# Mutational analysis of a nanobody designed against 6-phosphogluconate dehydrogenase

The target is the NAD(+)-dependent, decarboxylating 6-phosphogluconate dehydrogenase (gndA) of *Haloferax volcanii*.

Target sequence: MQLGVIGLGRMGRIVVDRVLDAGHEVVAFDLSAEAVAAAADAGAEPADSVADLVDRLGDDKRIWLMVPAGDAVDATLDDLDPHLDGDDVVVDGGNSHFEESVRRAEACSAAYLDCGTSGGPAGAELGFSLMVGGPQWAYDELTPVFDAVATGPDGHGHMGDSGSGHYVKMVHNGVEYALMQAYGEGFELLAEGRYDLDLESVAKTWNNGAVIRSWLLELCEEAFREEGSDLGDVDDHVAGGSTGTWTVQEALEQEVPVPLIYQSLAERFGSRADDRFSRRLANRLRYGFGRHEVARKDD

Starting nanobody (VHH), numbered sequentially along the chain: QVQLVETGGGLVQPGGSLRLSCTASGFTFSKYAMNWVRQAPGKGLEWLSRISWSGGSTYYADSVKGRFTISRDNAKNTLYLQMNSLQPDDTAVYFCARTTYKENPETGYSYYSFDSWGQGTQVTVSS

Predicted structure:
């Protein structure tokens, strides 16, 4: 089939390359001429603008968006919408909040699929896990494309109504935060414990038959191989957290307890502070009723 | 070395118009999407408009849509912003900026960023 792809960053290029490798045709556009030229070198048909891309597509347009989340998605849809009708399909493969995807689906002249995409840059080799929300018929029409982009036939699924794709992806990221924290705590105990362990070997052994095997654990093994068991100069400041925050906010709104996800997000926030008021007060309170020696900052 | 130089700023009365120019050198201008961004006194940066490398696609923030027009002349390596119906809250330093992508290395998702900036031109809307 013929697919339009708008947005040719790293993830958008993976989509283009995998769709081309599956024998489909791609019309590609990006705000960078260099990105368009690189996609054309890979076998895509280059377009000079969104309007040019639409003109090169046949009837019943199928367009995949891999533009940055936020205003860029809305700007791209505004550019597309005069050329779209109800027989067309737009896939938002970006990382938008699910409520924005519901709003966009309601406003879009085409059928709108929100596609949560997991696997990151490794998707080039392995394919992605795709969590798709929106009209069933539009999902079914795009199955040949999802087969090409996903890791395999079971690597994509229709989650439900509009917004459900980005919603399920958001919750996946919340679970990921909790798993990362649990592995982090376990390996810290091993590193600071009573034995002198090769943590690369531990991670490797666990990932070959233990019940906690995972892709995250594979990445732990890689990290210890590259940085050593002490993690070298890797800093303990953990950035990010937007999708984890969204997960916690949704859980609070739905009154669904997610204590491990809550705690993992709190640990990320705590990692960004060197001087915690709460700890200073707790330390001072030990002097106030127990007469314990109080550690001072300049000691 | 990339250079972006904004001109065309000045003092204008409410309801007036100005045309800003940005002259580019040190890179192949026609290969890059370009932007206008402003910073009002005491405020953060506000993105206003973007134009694709060919000039074929243009994008506007809601605050300027219908009043501002971005354009480019790739033969002259020049970016333009036509500003109409100016109001006192349009008072700011206006910058042109070259689009680049940054990506989250963990997720691979991209966001737009600016890798090169001009020094800016002052626009003051006042009676």
């Amino acid at each position: 089939m013929q697919l339009g792809v708008i947005g040719l960053g790293r993830m958008g290029r993976i989509v283009v390359d995998r769709v081309l490798d599956a024998g489909h045709e791609v019309v590609a556009f990006d705000l960078s001429a260099e990105a368009v030229a690189a996609a054309a070198d890979a076998g895509a048909e280059p377009a000079d603008s969104v309007a040019d891309l639409v003109d090169r597509l046949g009837d019943d347009k199928r367009i995949w968006l891999m533009v940055p989340a936020g205003d860029a998605v809305d700007a791209t849809l505004d550019d597309l919408d005069p050329h779209l009708d109800g027989d067309d399909v737009v896939v938002d493969g970006g990382n938008s909040h699910f409520e924005e995807s519901v709003r966009r689906a309601e406003a879009c002249s085409a059928a709108y699929l929100d596609c949560g995409t997991s696997g990151g840059p490794a998707g080039a080799e392995l394919g992605f896990s795709l969590m798709v929300g929106g009209p069933q018929w539009a999902y079914d029409e795009l199955t040949p494309v999802f087969d090409a982009v996903a890791t395999g036939p079971d690597g994509h699924g229709h989650m439900g109504d509009s917004g459900s794709g980005h919603y399920v992806k958001m919750v996946h990221n919340g679970v990921e935060y909790a798993l990362m924290q649990a592995y982090g705590e376990g390996f810290e105990l091993l590193a600071e414990g009573r034995y002198d362990l090769d943590l690369e070997s531990v991670a490797k052994t666990w990932n070959n038959g233990a019940v906690i095997r995972s892709w995250l654990l594979e990445l732990c093994e890689e990290a210890f191989r590259e940085e050593g068991s002490d993690l070298g100069d890797v800093d303990d400041h953990v950035a990010g957290g937007s999708t984890g925050t969204w997960t916690v906010q949704e859980a609070l709104e739905q009154e669904v307890p997610v204590p491990l996800i809550y705690q993992s997000l709190a640990e990320r926030f705590g990692s960004r502070a060197d001087d915690r008021f709460s700890r200073r007060l707790a330390n001072r309170l030990r002097y106030g009723f127990g007469r314990h020696e109080v550690a001072r900052k300049d000691d | 070395q990339v250079q972006l130089v904004e001109t065309g700023g000045g003092l204008v009365q409410p309801g007036g118009s100005l045309r800003l120019s940005c002259t580019a050198s040190g890179f192949t201008f026609s290969k890059y999407a370009m932007n206008w961004v402003r910073q009002a006194p005491g405020k953060g940066l506000e993105w206003l408009s973007r134009i694709s490398w060919s000039g074929g696609s243009t994008y506007y923030a809601d605050s300027v849509k219908g009043r501002f027009t971005i354009s480019r002349d790739n033969a002259k390596n020049t970016l333009y912003l036509q500003m109409n119906s100016l109001q006192p809250d349009d008072t700011a330093v206006y910058f042109c900026a070259r689009t680049t992508y940054k990506e989250n290395p963990e997720t691979g998702y991209s966001y737009y960023s600016f890798d090169s900036w001009g020094q800016g031109t002052q626009v003051t809307v006042s009676s």

All structures and effects on binding described here are computed, and none has been measured.

## Trial 1: E106W+Y111T

In the starting binder's CDR3, E106 grazes target P121 and Y111 grazes target P68. The pair of mutations is predicted to strengthen binding and gives the current lead. W106 hydrogen-bonds to target E176 and rests against M180, L216 and L219. Covering this hydrophobic patch may explain the gain, although Y111T could also contribute.

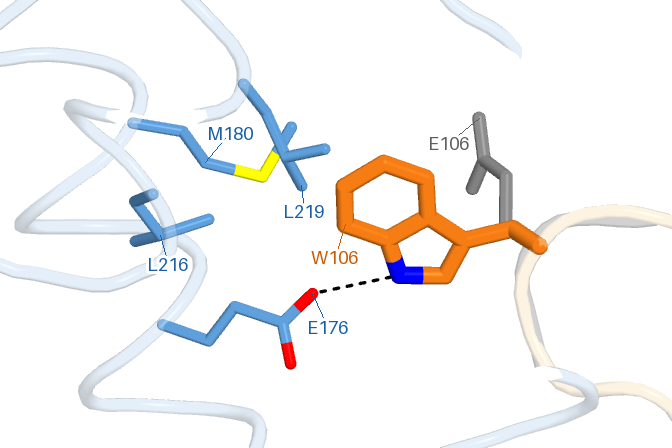
E106W near target E176, M180, L216 and L219, with the old side chain gray, the new one orange and target residues blue. Dashes in these pictures mark polar contacts in a single prediction; the text counts only contacts that most of the models share.

## Trial 2: R50L+W106F+T107E

Binder R50, in CDR2, lies against target L31, W106 covers the hydrophobic patch, and T107 skims target M11, G120 and P121. These mutations are expected to reduce affinity and are dropped. L50 still meets target L31, but F106 loses the patch and the E176 bond, and E107 makes only marginal contacts. Binder Y109 also loses its hydrogen bond to the target G93 backbone. The lost interactions plausibly outweigh a new bond from binder Y59 to target D79.

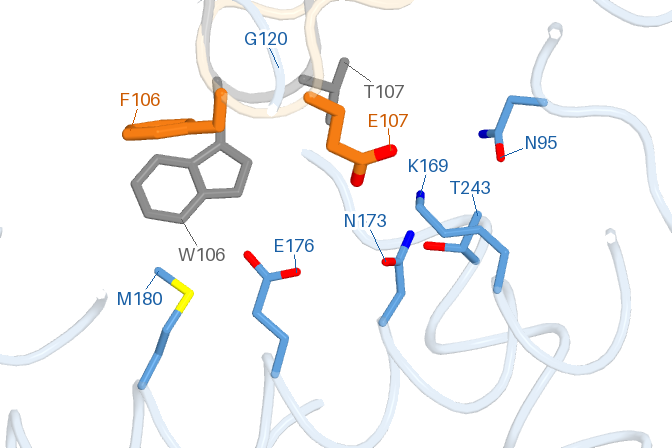
W106F+T107E with target N95, G120, K169, N173, E176, M180 and T243.

## Trial 3: E103Y+P105W+G108M

In CDR3, E103 forms a salt bridge with target R10, while P105 and G108 lightly touch the target around P121. The combination is predicted to be very harmful and is discarded. The binder cannot be placed reliably, so its new contacts are unknown. Losing the charge pair, or replacing loop-shaping proline and glycine with bulky residues, could be responsible.

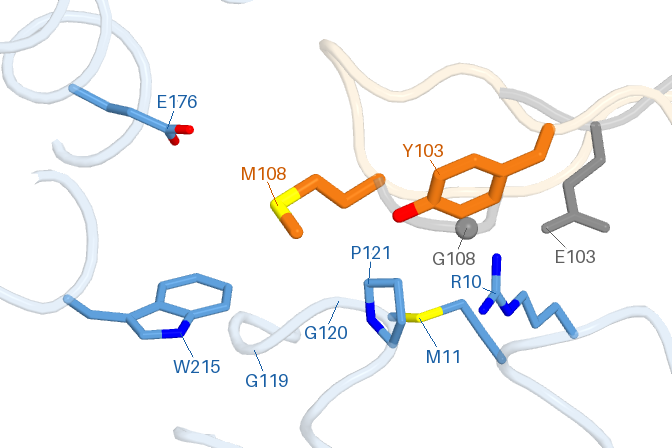
E103Y+G108M with target residues including R10, M11, G120 and P121.

## Trial 4: S52F+S57R+Y101N+E103M

In CDR2, S52 brushes target F29, L31 and D48, and S57 hydrogen-bonds to target D79 and the V50 backbone. In CDR3, Y101 bonds to target D30 and E103 pairs with target R10. Together the mutations are predicted to weaken binding greatly, and none is kept. No dependable pose emerges. Crowding at the serine sites and the loss of polar anchors are both possible causes.

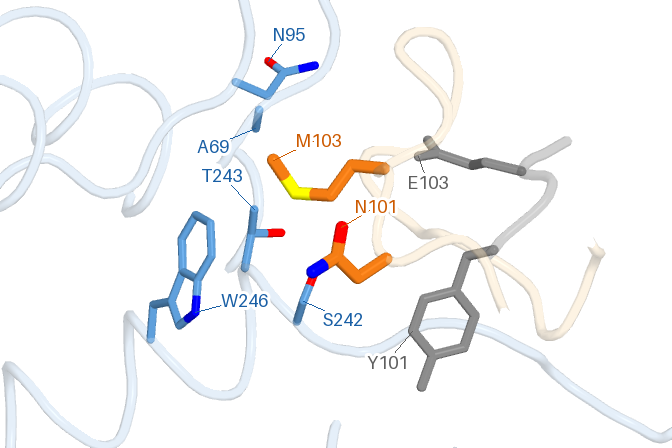
Y101N+E103M, with the old binder laid onto the new pose, near target A69, N95, S242, T243 and W246.

## Trial 5: R50L+W106E+S110I+S113T

Binder R50 contacts target L31, and W106 occupies the hydrophobic patch. Further along CDR3, S110 just reaches target P68 and S113 has no lasting contact. This set is expected to enhance affinity, and the variant becomes the current lead.

I110 fits against target G9 and P68, and L50 keeps the L31 contact. Binder Y59 gains a hydrogen bond to target D79, and Y101 meets target S32. The restored E106 gives up the patch, which therefore appears dispensable. Since L50 and the Y59 bond also occur in trial 2, nonpolar packing by I110 is an attractive explanation, though it is not isolated.

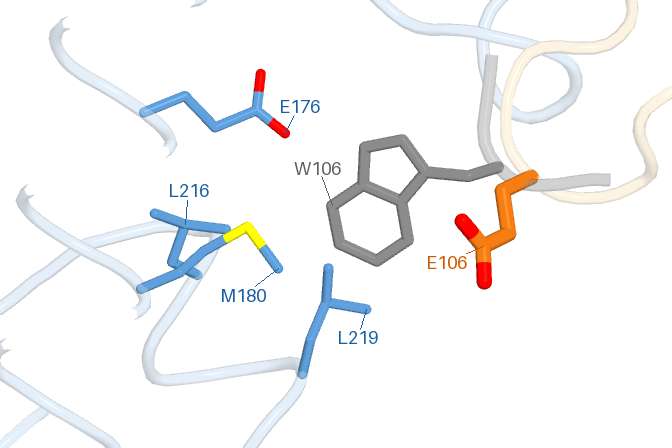
W106E with target E176, M180, L216 and L219.

## Trial 6: K31Y+I110V+S116V

Binder K31, in CDR1, lies against target A33, and their backbones share a hydrogen bond. I110 touches target G9 and P68, while S116 in CDR3 has no stable partner. Predicted binding is about the same, so the current lead stays. Y31 keeps the backbone bond, which needs no particular side chain, and adds contact with target E34. V110 retains only P68. These differences may be minor or may cancel.

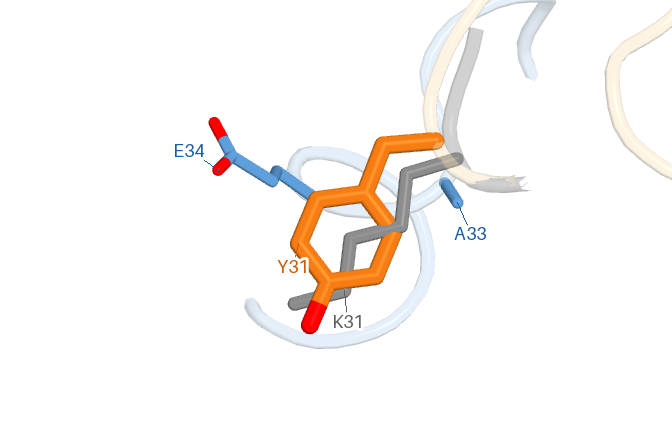
K31Y with target A33 and E34.

## Trial 7: Y32I+W53Y+S54H+Y59V

Binder Y32 grazes target L31. W53 hydrogen-bonds to the target D30 backbone and spreads over L31, S32, A33 and D48. Binder S54 bonds to the target D48 backbone, and Y59 engages target A75 and D79. Replacing them together is expected to reduce affinity sharply, and the variant is dropped. Its pose is too uncertain to assign contacts. Disruption of the closely fitted CDR2 surface is a likely cause, but no single mutation can be blamed.

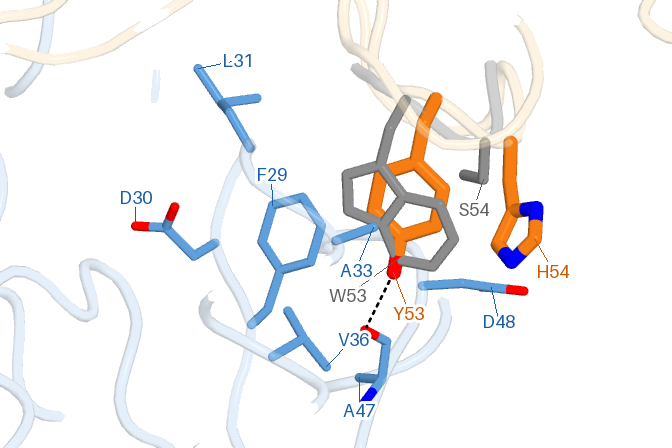
W53Y+S54H with target F29, D30, L31, A33, V36, A47 and D48.

## Trial 8: I110V+T113S+S116V

Binder I110 sits against target G9 and P68, whereas T113 and S116 make no persistent contact. The mutations are predicted to be harmless, but bring no gain and are not adopted. V110 again holds target P68 and loses G9, suggesting that the smaller branched side chain suffices.

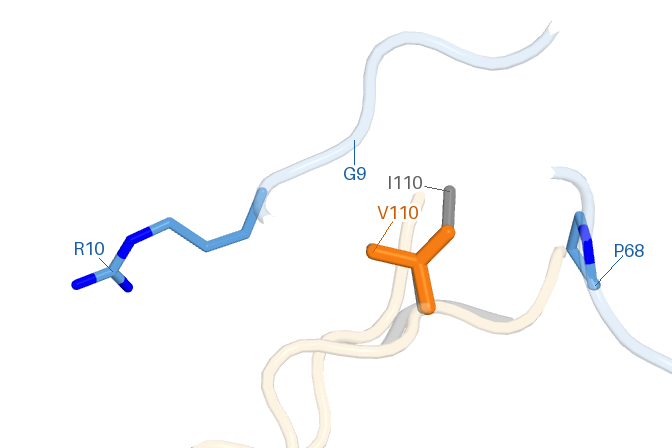
I110V with target G9, R10 and P68.

## Trial 9: I110M+S116V

The starting contacts are again those of binder I110 with target G9 and P68, with S116 unengaged. This pair is predicted to weaken binding and is set aside. M110 touches target G9 but loses P68. Because S116V is tolerated in trials 6 and 8, methionine is the likelier cause, perhaps because its flexible chain leaves the proline ring and gains nothing in return.

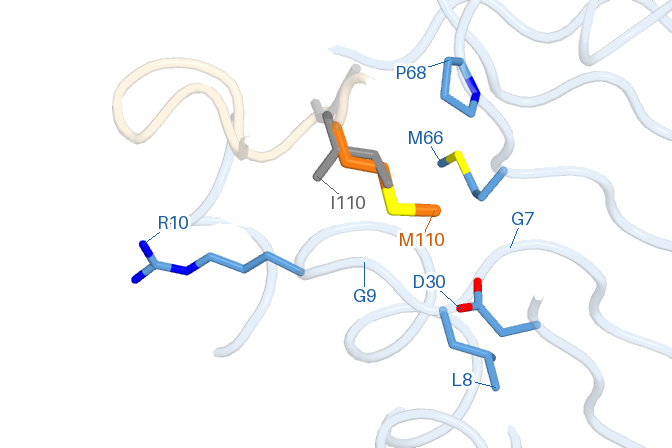
I110M with target residues including G9, D30, M66 and P68.

## Trial 10: T99L+K102T+I110V+T111K+S116V

In CDR3, T99, K102 and S116 lack steady contacts, I110 meets target G9 and P68, and T111 skims P68. The set is predicted to be slightly helpful and is carried forward as the current lead. L99 now joins binder A33, L50, W53 and Y112 around target L31. V110 keeps target P68, while T102, K111 and V116 add no firm contact. Fuller burial of the target leucine is a plausible source of the small gain, although T99L is not tested alone.

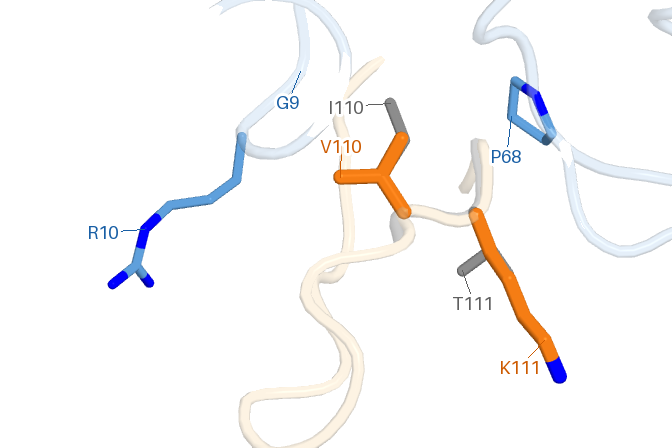
I110V+T111K with target G9, R10 and P68.

## Trial 11: Y101F+V110R+K111T

Binder Y101 hydrogen-bonds to target D30, V110 rests on target P68, and K111 only brushes that proline. Little change in affinity is expected, and the current lead stands. F101 lacks the hydroxyl and loses its bond, while R110 trades P68 for contact with target G9 and a salt bridge to D30. Binder K65 also pairs with target D78. The new charge pairs may offset the losses.

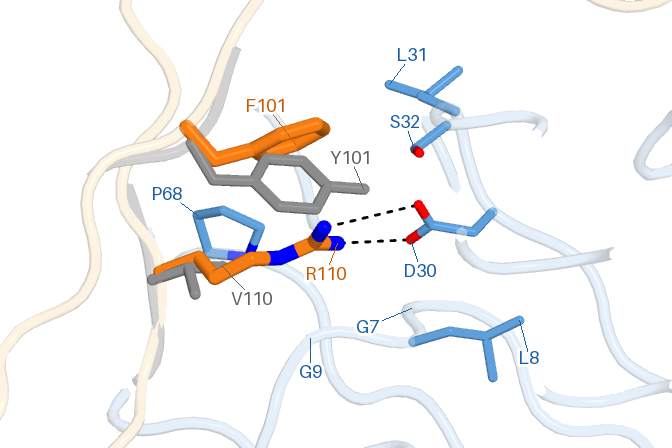
Y101F+V110R with target residues including G9, D30, L31, S32 and P68.

## Trial 12: V110R+K111T

Binder V110 and K111, in firm and faint contact respectively with target P68, now change while Y101 stays. The predicted effect is neutral, and the mutations are not retained. The salt bridges from R110 to target D30 and from K65 to target D78 recur. Arginine may thus compensate for leaving P68 in a way methionine cannot. Comparison with trial 11 suggests that the Y101 hydroxyl matters little when R110 is present.

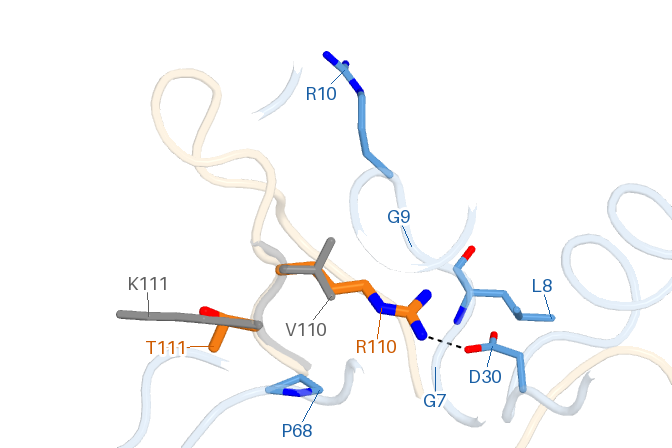
V110R+K111T with target G7, L8, G9, R10, D30 and P68.

## Trial 13: A33S

Binder A33, in CDR1, nestles against target L31. Serine is predicted to be harmless but no better, so alanine stays. S33 preserves the contact and adds a hydrogen bond to the target L31 backbone, and binder W53 gains contact with target F29. The new bond may only repay the cost of stripping water from the hydroxyl.

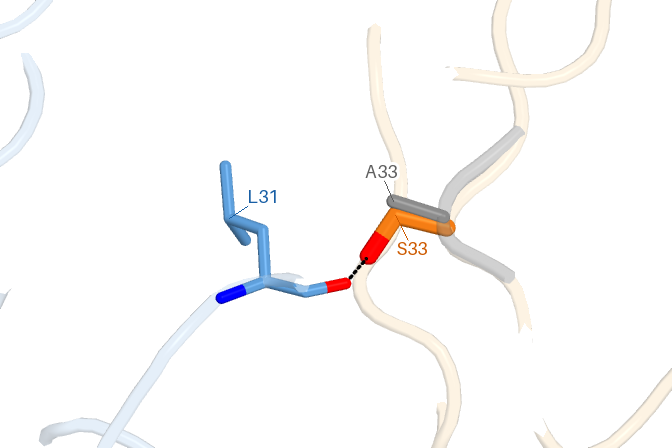
Binder mutation A33S with target L31.

## Trial 14: T102K+E106D+K111T

Binder T102 has no regular partner, E106 grazes target G120 and P121, and K111 skims target P68. Affinity is expected to stay about level, leaving the current lead in place. The replacements are just as peripheral, which probably explains the tolerance. Undoing the trial 10 mutations at 102 and 111 without evident cost also fits a role for L99 in that gain.

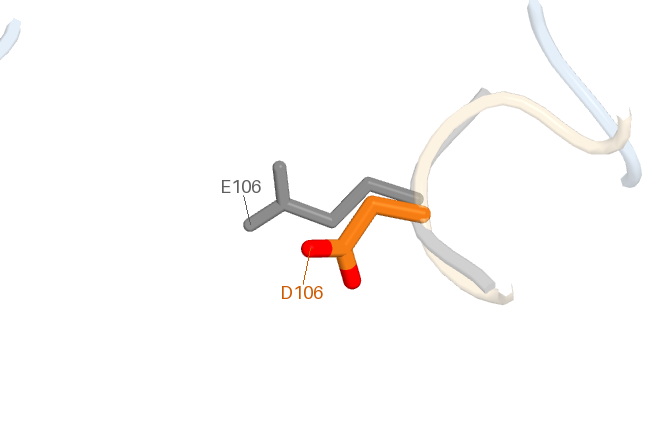
E106D, with no target residue near enough to be drawn.

## Final design and target preferences

The best design overall comes from trial 10 and is predicted to bind far better than the start, with a confidently modelled interface. Its net mutations are R50L+T99L+K102T+S110V+Y111K+S113T+S116V.

Final sequence: QVQLVETGGGLVQPGGSLRLSCTASGFTFSKYAMNWVRQAPGKGLEWLSLISWSGGSTYYADSVKGRFTISRDNAKNTLYLQMNSLQPDDTAVYFCARLTYTENPETGYVKYTFDVWGQGTQVTVSS

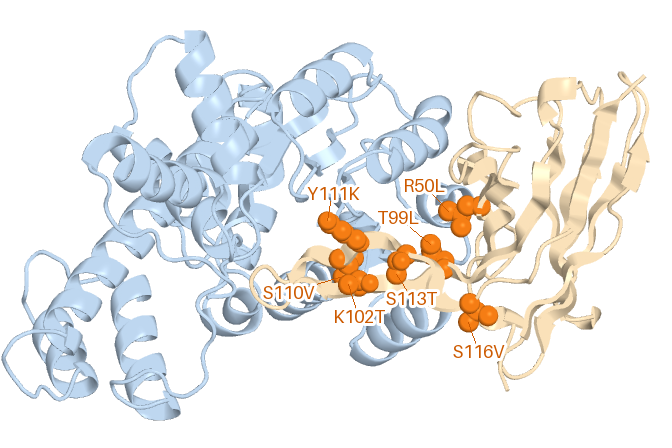
The whole final complex, with the target pale blue, the binder pale orange and side chains that differ from the start as orange spheres.

The predictions favor a nonpolar and aromatic enclosure of target L31, built from binder A33, L50, W53, L99 and Y112. Polar anchors accompany it: binder K31, W53, S54 and S57 bond to the target backbone, S57 and Y59 to target D79, and Y101 to target D30, while acidic E103 pairs with target R10. The ring of binder Y109 covers target M11, M66, G94 and N95.

At binder position 110, the models favor valine or isoleucine against target P68, or arginine reaching target D30, and appear to disfavor methionine. Positions 31, 33, 102, 111, 113 and 116 seem tolerant of the substitutions tried, and tryptophan at 106 is optional. The predictions argue most strongly against replacing several CDR2 anchors at once, or removing E103 while adding bulk at other interface positions, although these warnings rest on combined mutations.